Designing an antibody against a yeast cyclin-like domain

A surface that mixes aromatic rings with glutamates poses an awkward chemical problem: a binder has to cover the rings without stripping water from charges it cannot pair. The site here was such a surface, on the cyclin N-terminal domain of the RNA polymerase II holoenzyme cyclin-like subunit from Saccharomyces cerevisiae. Every structure was predicted, and every verdict on binding was computed rather than measured.

The target sequence was: DSKQNGIEQSITKNIPITHRDLHYDKDYNLRIYCYFLIMKLGRRLNIRQYALATAHIYLSRFLIKASVREINLYMLVTTCVYLACKVEECPQYIRTLVSEARTLWPEFIPPDPTKVTEFEFYLLEELESYLI

The starting antibody Fv was: VH: QVQLVQSGAEVKKPGASVKVSCKASGYDFTRYTIHWVRQAPGQGLEWMGRINISFNLLKYAPRLQDRVTMTRDTSTSTVYMELSSLRSEDTAVYYCARSSDPYSYGMDVWGQGTTVTVSS VL: DVVMTQSPLSLPVTLGQPASISCKSSQSLVPSRGYTELNWFQQRPGQSPRRLIYKISNRASGVPDRFSGSGSGTDFTLKISRVEAEDVGVYYCMQSRRGRSTFGQGTRLEIK

Predicted structure:
């Protein structure tokens, strides 16, 4: 797995600093970074690529309306993966999901798993805005 | 005791901005959402928007979205609503209100209201 | 946007008699994430609003049992079984579908 880690490190070295006013639909490196975050969590949970692709779609739709600078991107990634797995009929246990996300991003993922279901509420509100 | 205490009355000229504060006490500030609702003299209630404190997630009424900004300061348990490019029709009492839980928009606790008067 | 239309806008009622306030939404409020966010508020003269009913039919804490809410879809009703002098004020329905709340125009209840 070192070859895969080497590729990930190369990609992340080129990702711009998130303290800037970044727009998901205009910043190619930010889109690659978000995809990389989804892949990192998905790999730890052995999540199928189909569900991870769905998670990326959810993340992309959410970020059209929200500034990356103003939100916890790692909570968004975690929540998108959670929802995508449910929709794709391969649900993850929420405590396991939060535990693995905290391993990756301990400064950004609170230990309380109900924070994911709380964030999911707001994620679904935004996704429903794209459903006519 | 759960309380929302708002800043005092403001008098502004057209074109100016106003920033109203809403200080929360008596509960876990980060678990709830704060809404802003205004009421022009003799008129009904108008929802302006809300801010989820924990995640800093914002939703604004479409009529106001280009002029309103809501922020929070968790260190002081305070939410701010700023309305720019004021017009005479922005004269109103501005209320903050707390949601009853993170999955509900019930507005169970209301501030005392802040009168904002816009006149030349 | 969801428009909430209340009727009547003015409701004079004799003390002790029932009162009924209608609220209609321009879009169905059924099915979002498991329940309908339809709430009722009372605003007494000179006071901040207070919540009476949440999620269509649940009374908020401290609200007398003479207040009840009902409805589904686009049609919702607030009932007061026996109007008392303290019930004077303006009543508002509010929906919160998709994270945006909208109020009805208000119904002014007065004792005649």
């Amino acid at each position: 797995d070192s070859k895969q880690n080497g590729i990930e490190q190369s990609i992340t070295k080129n990702i711009p600093i998130t303290h800037r006013d970044l727009h998901y639909d205009k910043d190619y490196n930010l889109r690659i970074y978000c995809y990389f975050l989804i892949m990192k969590l998905g790999r730890r949970l052995n999540i199928r690529q189909y569900a991870l692709a769905t998670a990326h779609i959810y993340l992309s739709r959410f970020l059209i309306k929200a500034s990356v600078r103003e939100i916890n991107l790692y909570m968004l990634v975690t929540t998108c993966v959670y929802l995508a797995c449910k929709v794709e009929e391969c649900p993850q246990y929420i405590r396991t999901l939060v535990s693995e996300a905290r391993t990756l991003w301990p400064e950004f993922i609170p230990p309380d798993p109900t924070k994911v279901t709380e964030f999911e509420f707001y994620l679904l509100e935004e996704l429903e805005s794209y459903l006519i | 005791q759960v309380q929302l205490v708002q800043s005092g009355a403001e008098v502004k000229k057209p074109g100016a901005s106003v920033k109203v504060s809403c200080k929360a006490s008596g509960y876990d500030f980060t678990r709830y959402t704060i809404h802003w609702v205004r009421q022009a003299p003799g008129q009904g209630l108008e929802w302006m928007g809300r801010i989820n404190i924990s995640f800093n997630l914002l939703k604004y009424a479409p009529r106001l979205q280009d002029r309103v900004t809501m922020t929070r300061d968790t260190s002081t348990s305070t939410v701010y609503m700023e309305l720019s490019s004021l017009r005479s029709e922005d004269t109103a009492v501005y209320y903050c209100a707390r949601s009853s839980d993170p999955y509900s928009y019930g507005m169970d606790v209301w501030g005392q209201g802040t009168t904002v008067t816009v006149s030349s | 946007d969801v428009v909430m239309t209340q009727s009547p806008l003015s409701l004079p009622v004799t003390l002790g008699q029932p009162a009924s306030i209608s609220c209609k939404s321009s879009q169905s409020l059924v099915p979002s994430r498991g329940y309908t966010e339809l709430n009722w508020f009372q605003q007494r003269p000179g006071q901040s609003p207070r919540r009476l009913i949440y999620k269509i039919s649940n009374r908020a804490s401290g609200v007398p049992d003479r207040f009840s809410g009902s409805g589904s879809g686009t049609d919702f009703t607030l009932k007061i079984s026996r109007v008392e002098a303290e019930d004077v004020g303006v009543y508002y329905c509010m929906q919160s579908r998709r994270g945006r709340s909208t109020f009805g125009q208000g119904t002014r209840l007065e004792i005649k």

Antibody residues are marked HC or LC for heavy or light chain, and unmarked residues belong to the target. Numbering runs sequentially along each chain. Each round edited the best design so far, the parent sequence, which stayed in place unless a variant beat it.

Round 1 changed HC Asn52 to Val in CDR-H2, where the asparagine lay against Tyr122 and hydrogen-bonded to it. Against the parent sequence, predicted binding was judged slightly better, and the edit was kept. Valine still touched the ring, although that hydrogen bond disappeared, along with others to Lys115 and Thr117. A compact nonpolar contact apparently served at least as well as a polar one.

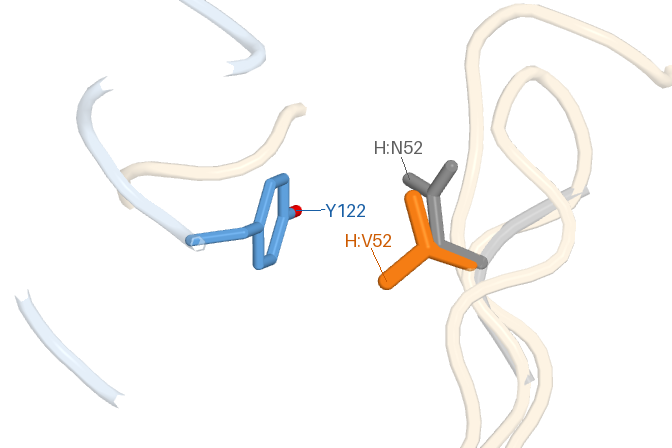
HC Asn52 to Val beside Tyr122, with the old side chain in gray overlaid on the new pose, the new one orange and the target blue. These views use one predicted model apiece and draw its polar contacts as dashes; the text goes by what most predictions agree on, which may be fewer bonds.

Round 2 combined HC Phe55 to Met with LC Arg33 to Leu in CDR-L1. The phenylalanine covered Glu118, Phe119 and Tyr122; the arginine touched Phe121 and Leu124 and bonded to the Phe121 backbone. Once both edits were made, the modelled interaction was severely undermined. Methionine traded Glu118 for Ile71, leucine retained only Phe121, and the HC Lys59 salt bridge to Glu126 opened. Either edit could have been responsible.

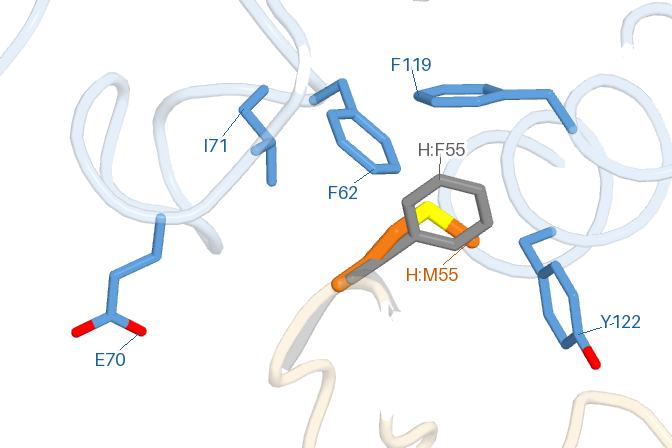
HC Phe55 to Met, overlaid near Ile71, Phe119 and Tyr122.

Round 3 took HC Val52 to Leu, at the contact with Tyr122. The variant lost a great deal of predicted affinity. Leucine still reached Tyr122, but the antibody shifted, giving up hydrogen bonds to Glu70 and Glu128. With its neighbours unchanged, the longer side chain probably could not fit the existing pose.

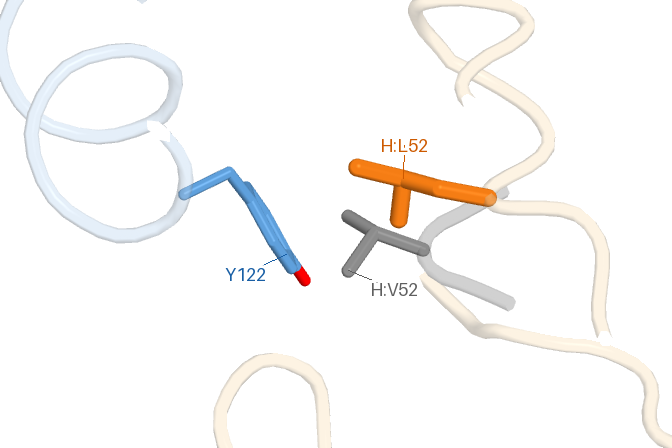
HC Val52 to Leu beside Tyr122.

Round 4 made two CDR-L3 edits, LC Arg97 to Leu and LC Gly99 to Phe. The arginine had no persistent partner, while the glycine backbone bonded to Glu125. With these introduced, the computed complex was weaker. The new ring lay across Glu125, Glu128, Ser129 and Ile132, but the backbone bond vanished and HC Phe55 left Tyr122. Covering carboxylates with a hydrophobic ring may have been a poor exchange.

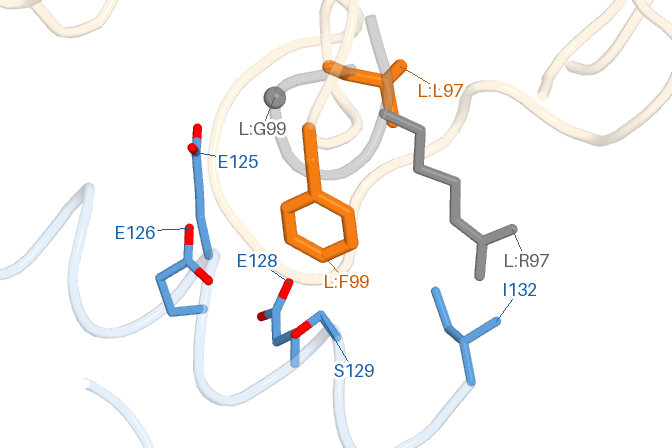
LC Gly99 to Phe and LC Arg97 to Leu, with Glu125, Glu128 and Ile132.

Round 5 returned HC Val52 to Asn and changed HC Leu57 to Phe. Both old residues touched Tyr122, and the leucine also met Phe62 and Phe119. Relative to the parent sequence, the predicted outcome was a loss. Asparagine recovered its hydrogen bond and phenylalanine added Ile71, yet bonds to Glu70 and Glu128 went. The reversal alone should have cost little, so the larger ring possibly contributed.

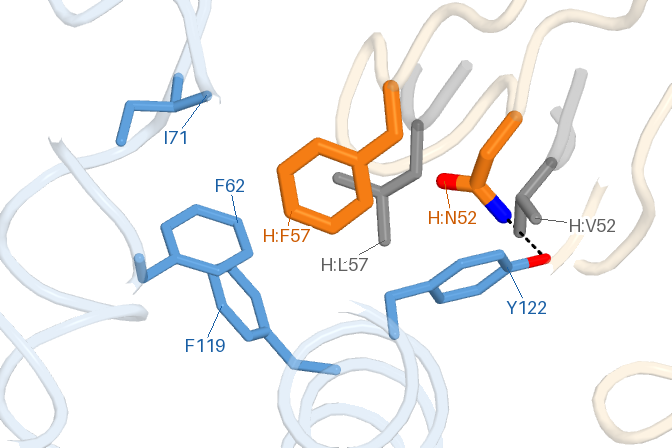
HC Leu57 to Phe and HC Val52 to Asn, with Phe62, Ile71, Phe119 and Tyr122.

Round 6 changed LC Ser32 to Tyr, replacing a hydrogen-bond partner of Glu128. The modelled grip was about as tight as before. Tyrosine spread over Phe121, Leu124, Glu125 and Glu128 and bonded to the target backbone, while HC Arg50 lost its salt bridge to Glu125. The gains and losses plausibly cancelled.

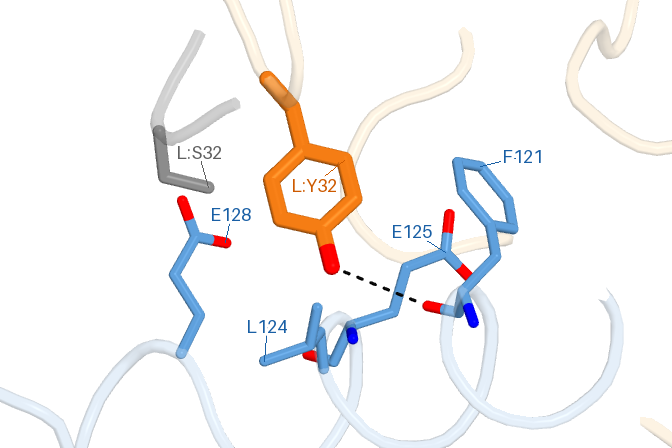
LC Ser32 to Tyr, overlaid near Phe121, Leu124, Glu125 and Glu128.

Round 7 paired HC Arg50 to Tyr with HC Val52 to His, replacing the bridge to Glu125 and a contact with Tyr122. Predicted binding was judged equivalent to that of the parent sequence. Both new rings met Tyr122 in a shifted pose, and CDR-L1 lost contacts with Leu124 and Glu128. Extra aromatic packing may have offset those losses and the missing bridge.

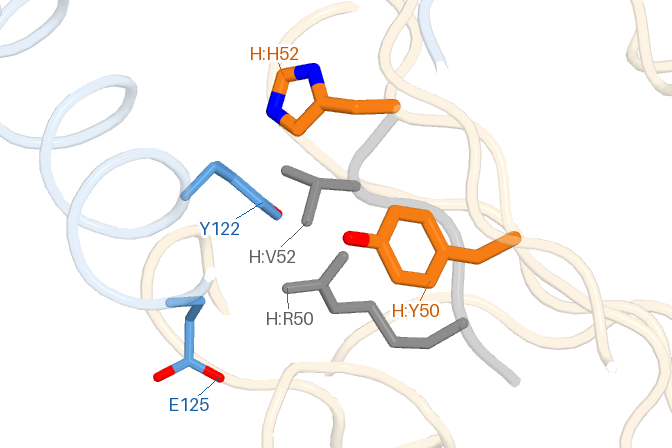
HC Arg50 to Tyr and HC Val52 to His, with Tyr122 and Glu125.

Round 8 changed HC Phe55 to Lys and, in CDR-H3, HC Tyr103 to Thr. The phenylalanine lay on Glu118, Phe119 and Tyr122, the tyrosine on Phe121. With both made, the predicted interaction was badly undermined. Lysine kept Phe119 and Tyr122 and threonine touched Glu118 and Phe121, but the pose moved and the Glu126 salt bridge broke. Placing a charge among hydrophobic rings was a likely cost, though the edits were not separated.

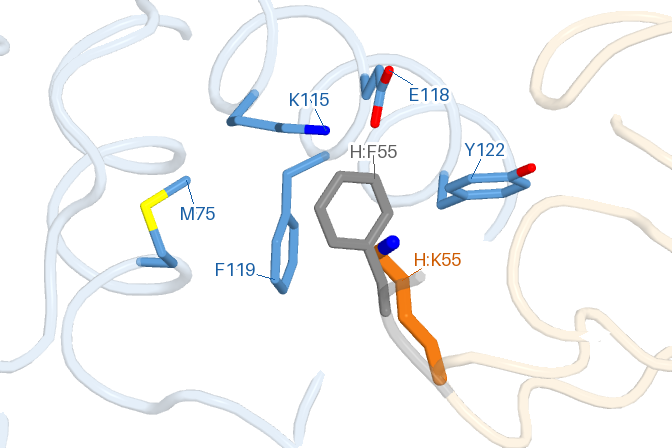
HC Phe55 to Lys near Glu118, Phe119 and Tyr122.

Round 9 changed only HC Phe55 to Leu, at that same patch of Glu118, Phe119 and Tyr122. The variant's predicted affinity fell steeply. Leucine held both aromatics but no longer reached Glu118. This isolated the position and suggested that hydrophobicity was insufficient: the patch seemed to need the breadth of a flat ring.

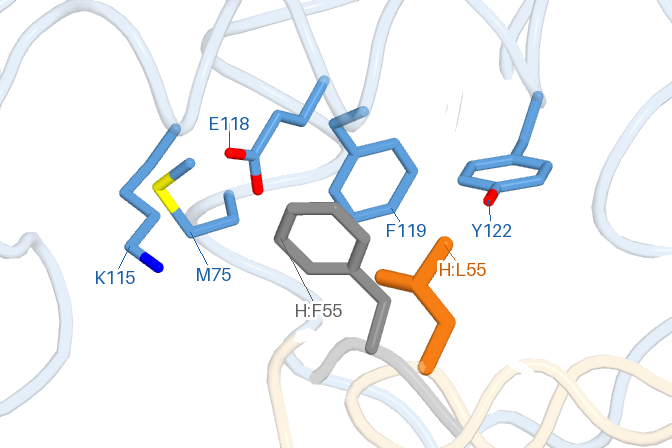
HC Phe55 to Leu among Met75, Lys115, Glu118, Phe119 and Tyr122.

Round 10 combined HC Leu57 to Ile with HC Tyr103 to Arg. The leucine touched Phe62, Phe119 and Tyr122, and the tyrosine touched Phe121. When these were introduced, the modelled complex was essentially no different in strength. Isoleucine let go of Phe62, and arginine left Phe121 to hydrogen-bond with Thr117. New polar contacts perhaps made up for the reduced packing.

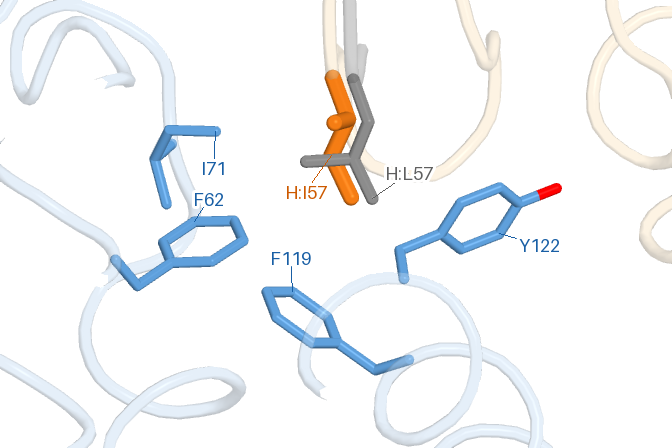
HC Leu57 to Ile near Phe62, Phe119 and Tyr122.

Round 11 changed HC Val52 to Met and HC Tyr103 to Pro, residues that rested on Tyr122 and Phe121 respectively. The computed outcome against the parent sequence was a large loss. The antibody could not be placed reliably, leaving no contacts to interpret. Crowding by methionine or a loop distorted by proline were possible causes.

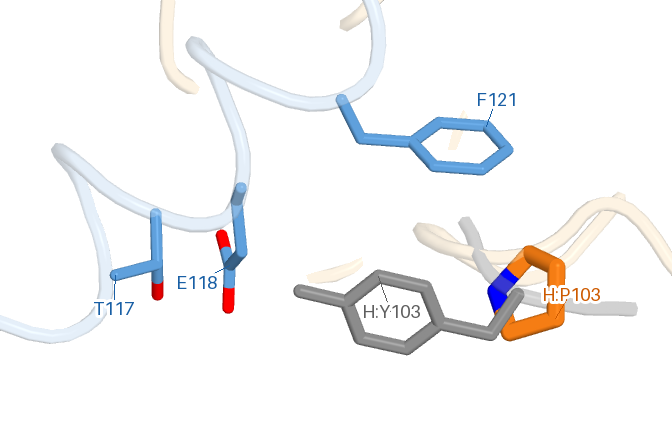
HC Tyr103 to Pro, with Thr117, Glu118 and Phe121.

Round 12 brought HC Lys59 to Arg and LC Arg33 to Ala. The lysine paired with Glu126, while the arginine lay along Phe121 and Leu124. The predicted grip was slightly looser than before. The salt bridge survived, but alanine only grazed Phe121 and Glu128, and HC Tyr105 came off Phe121. Thinner coverage of that ring seemed the likelier explanation.

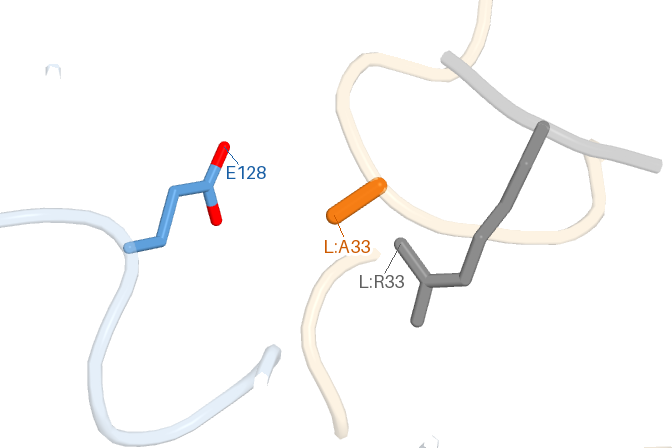
LC Arg33 to Ala, overlaid near Glu128.

Round 13 changed LC Gly99 to His, where the backbone bonded to Glu125. Its computed binding was judged worse than that of the parent sequence. Histidine touched Tyr122 and Glu125 and made backbone hydrogen bonds, but Glu125 lost its bonds to both HC Arg50 and HC Tyr105. As with phenylalanine, bulk here probably disturbed the network around that glutamate.

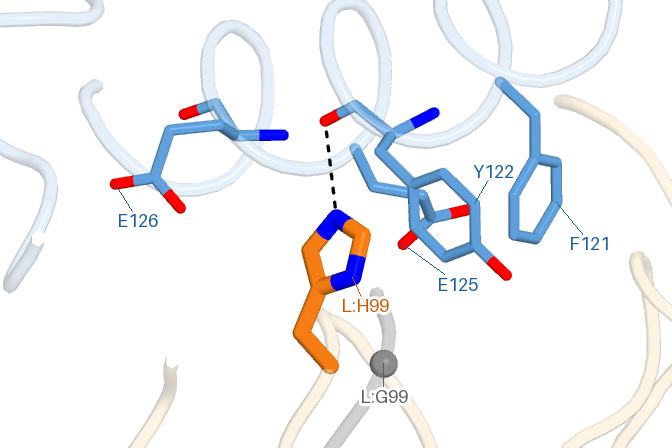
LC Gly99 to His near Tyr122, Glu125 and Glu126.

Round 14 paired HC Thr33 to Ile in CDR-H1 with HC Tyr103 to Gly. The threonine merely brushed Tyr122, and the tyrosine rested on Phe121. Once these were made, the predicted interaction was strengthened, and both were carried forward. Isoleucine settled against Tyr122, glycine scarcely reached Phe121, and HC Tyr105 gained packing on Glu125. Better burial of Tyr122 or a freer CDR-H3 could have accounted for it.

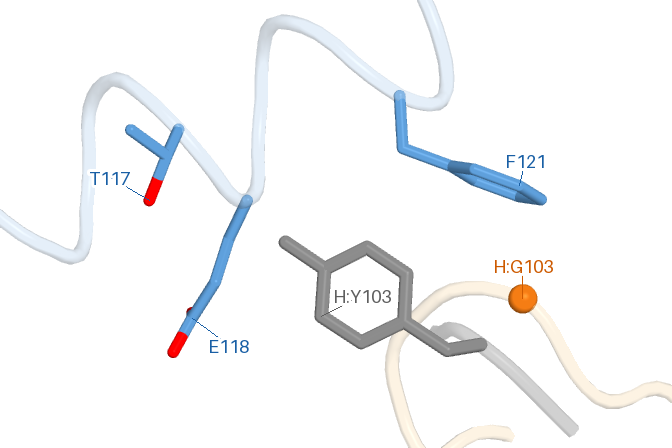
HC Tyr103 to Gly, with Thr117, Glu118 and Phe121.

Round 15 returned HC Ile33 to Thr and changed HC Ser54 to Glu. The isoleucine sat on Tyr122, while the serine hardly reached Lys115. The variant roughly kept its predicted affinity and was not adopted. Threonine drew back from Tyr122, and glutamate formed a salt bridge with Lys115, though close to the like charge of Glu118. The bridge may have been offset by repulsion and lost packing.

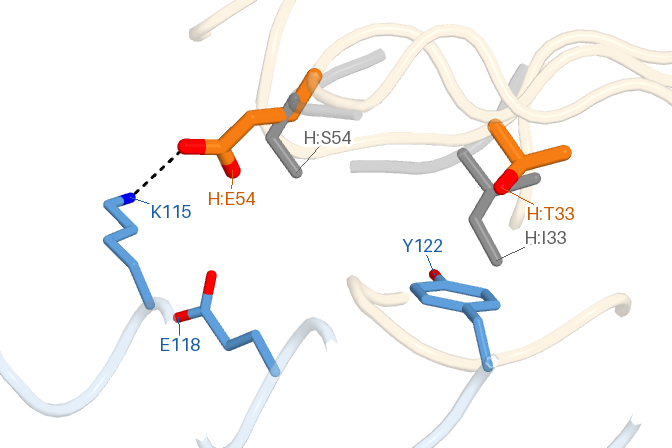
HC Ser54 to Glu and HC Ile33 to Thr, with Lys115, Glu118 and Tyr122.

Round 16 changed HC Gly103 to Leu and LC Arg98 to Leu. The glycine skimmed Phe121, and the arginine leaned on Ile132. With both introduced, the modelled complex was slightly tighter, and this became the parent sequence. HC Leu103 spanned Glu118, Phe121 and Tyr122, while LC Leu98 lay against Glu128. Filling the space beside the aromatics plausibly helped, although neither edit was tested alone.

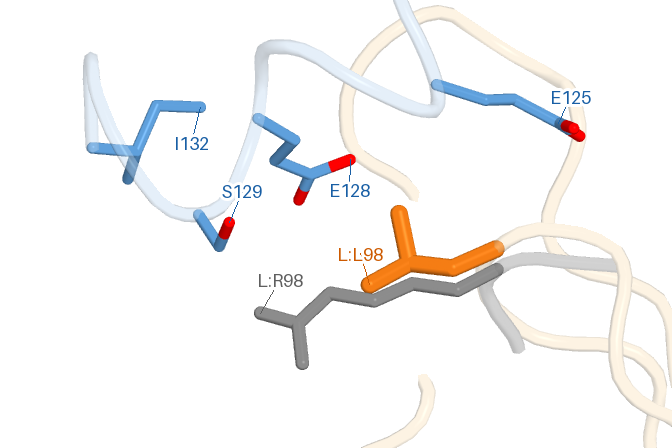
LC Arg98 to Leu near Glu128 and Ile132.

Round 17 combined LC Tyr35 to Leu with LC Arg97 to His. The tyrosine made glancing contact with Phe121, and the arginine by now formed a salt bridge with Glu128. Against the parent sequence, the predicted outcome was a wash. Leucine found no lasting partner and histidine only grazed Glu128. New hydrogen bonds from LC Ser32 and LC Arg33 may have compensated.

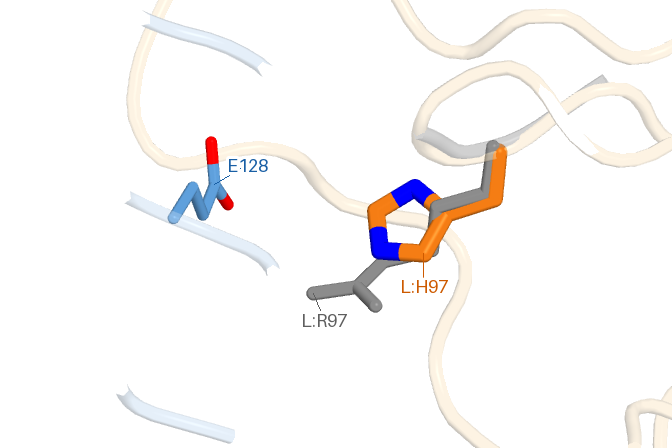
LC Arg97 to His beside Glu128.

Round 18 changed only LC Tyr35 to Val, on the fringe of Phe121. The expected grip was neither tighter nor looser. Valine made no consistent contact, suggesting that the tyrosine had contributed little.

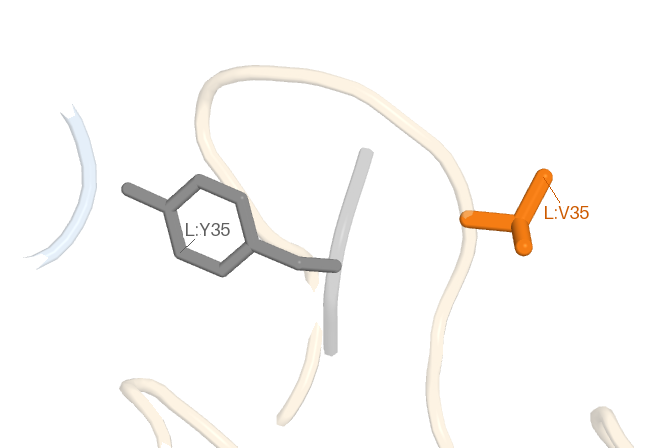
LC Tyr35 to Val, overlaid, with no target residue near enough to draw.

Round 19 took HC Leu103 to Met, where leucine touched Glu118, Phe121 and Tyr122. Predicted binding was judged equivalent to that of the parent sequence. Methionine retained Glu118 and Phe121 but lost Tyr122, a contact that was apparently dispensable from this position.

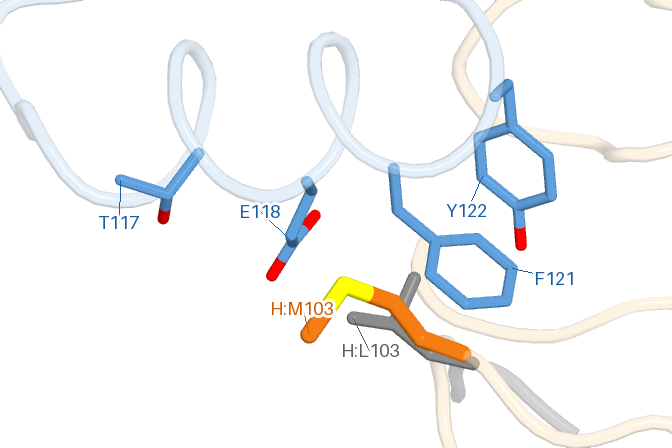
HC Leu103 to Met near Glu118, Phe121 and Tyr122.

The best design overall came from round 16 and was predicted to bind far better than the start. It carried HC Thr33 to Ile, HC Asn52 to Val, HC Tyr103 to Leu and LC Arg98 to Leu, and its interface was modelled with confidence.

Its sequence was: VH: QVQLVQSGAEVKKPGASVKVSCKASGYDFTRYIIHWVRQAPGQGLEWMGRIVISFNLLKYAPRLQDRVTMTRDTSTSTVYMELSSLRSEDTAVYYCARSSDPLSYGMDVWGQGTTVTVSS VL: DVVMTQSPLSLPVTLGQPASISCKSSQSLVPSRGYTELNWFQQRPGQSPRRLIYKISNRASGVPDRFSGSGSGTDFTLKISRVEAEDVGVYYCMQSRLGRSTFGQGTRLEIK

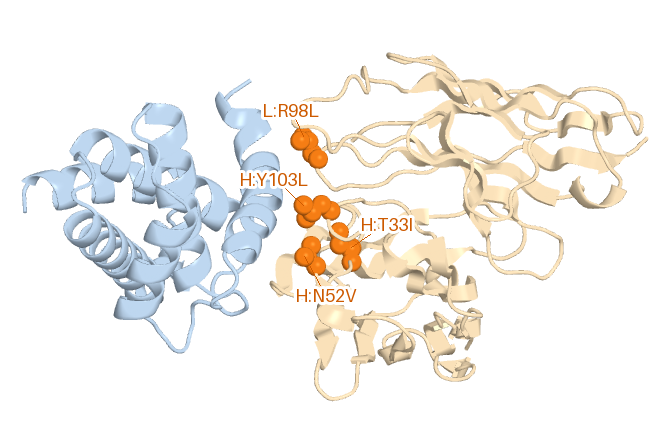
The whole final complex, with the target pale blue, the antibody pale orange and side chains that differ from the start as orange spheres.

What the predictions favored was a close-fitting nonpolar collar around Tyr122 and its aromatic neighbours. HC Ile33, HC Val52, HC Phe55, HC Leu57 and HC Leu103 supplied it. The clearest preferences were for the ring of HC Phe55 and the compactness of HC Val52, while HC position 103 took leucine or methionine equally well. Around that collar, the preferred design gave the glutamates polar partners: HC Arg50 and HC Tyr105 for Glu125, a positive charge at HC position 59 for Glu126, and LC Ser32 and LC Arg97 for Glu128. Several of these were replaceable when other contacts formed.

The predictions argued against replacing HC Phe55, against lengthening HC Val52 on its own and against bulk at LC Gly99. More tentatively, since these edits came in pairs, they disfavored a ring at HC position 57 and shortening LC Arg33. Larger side chains often touched more of the target without improving predicted binding, probably because they displaced interactions already in place.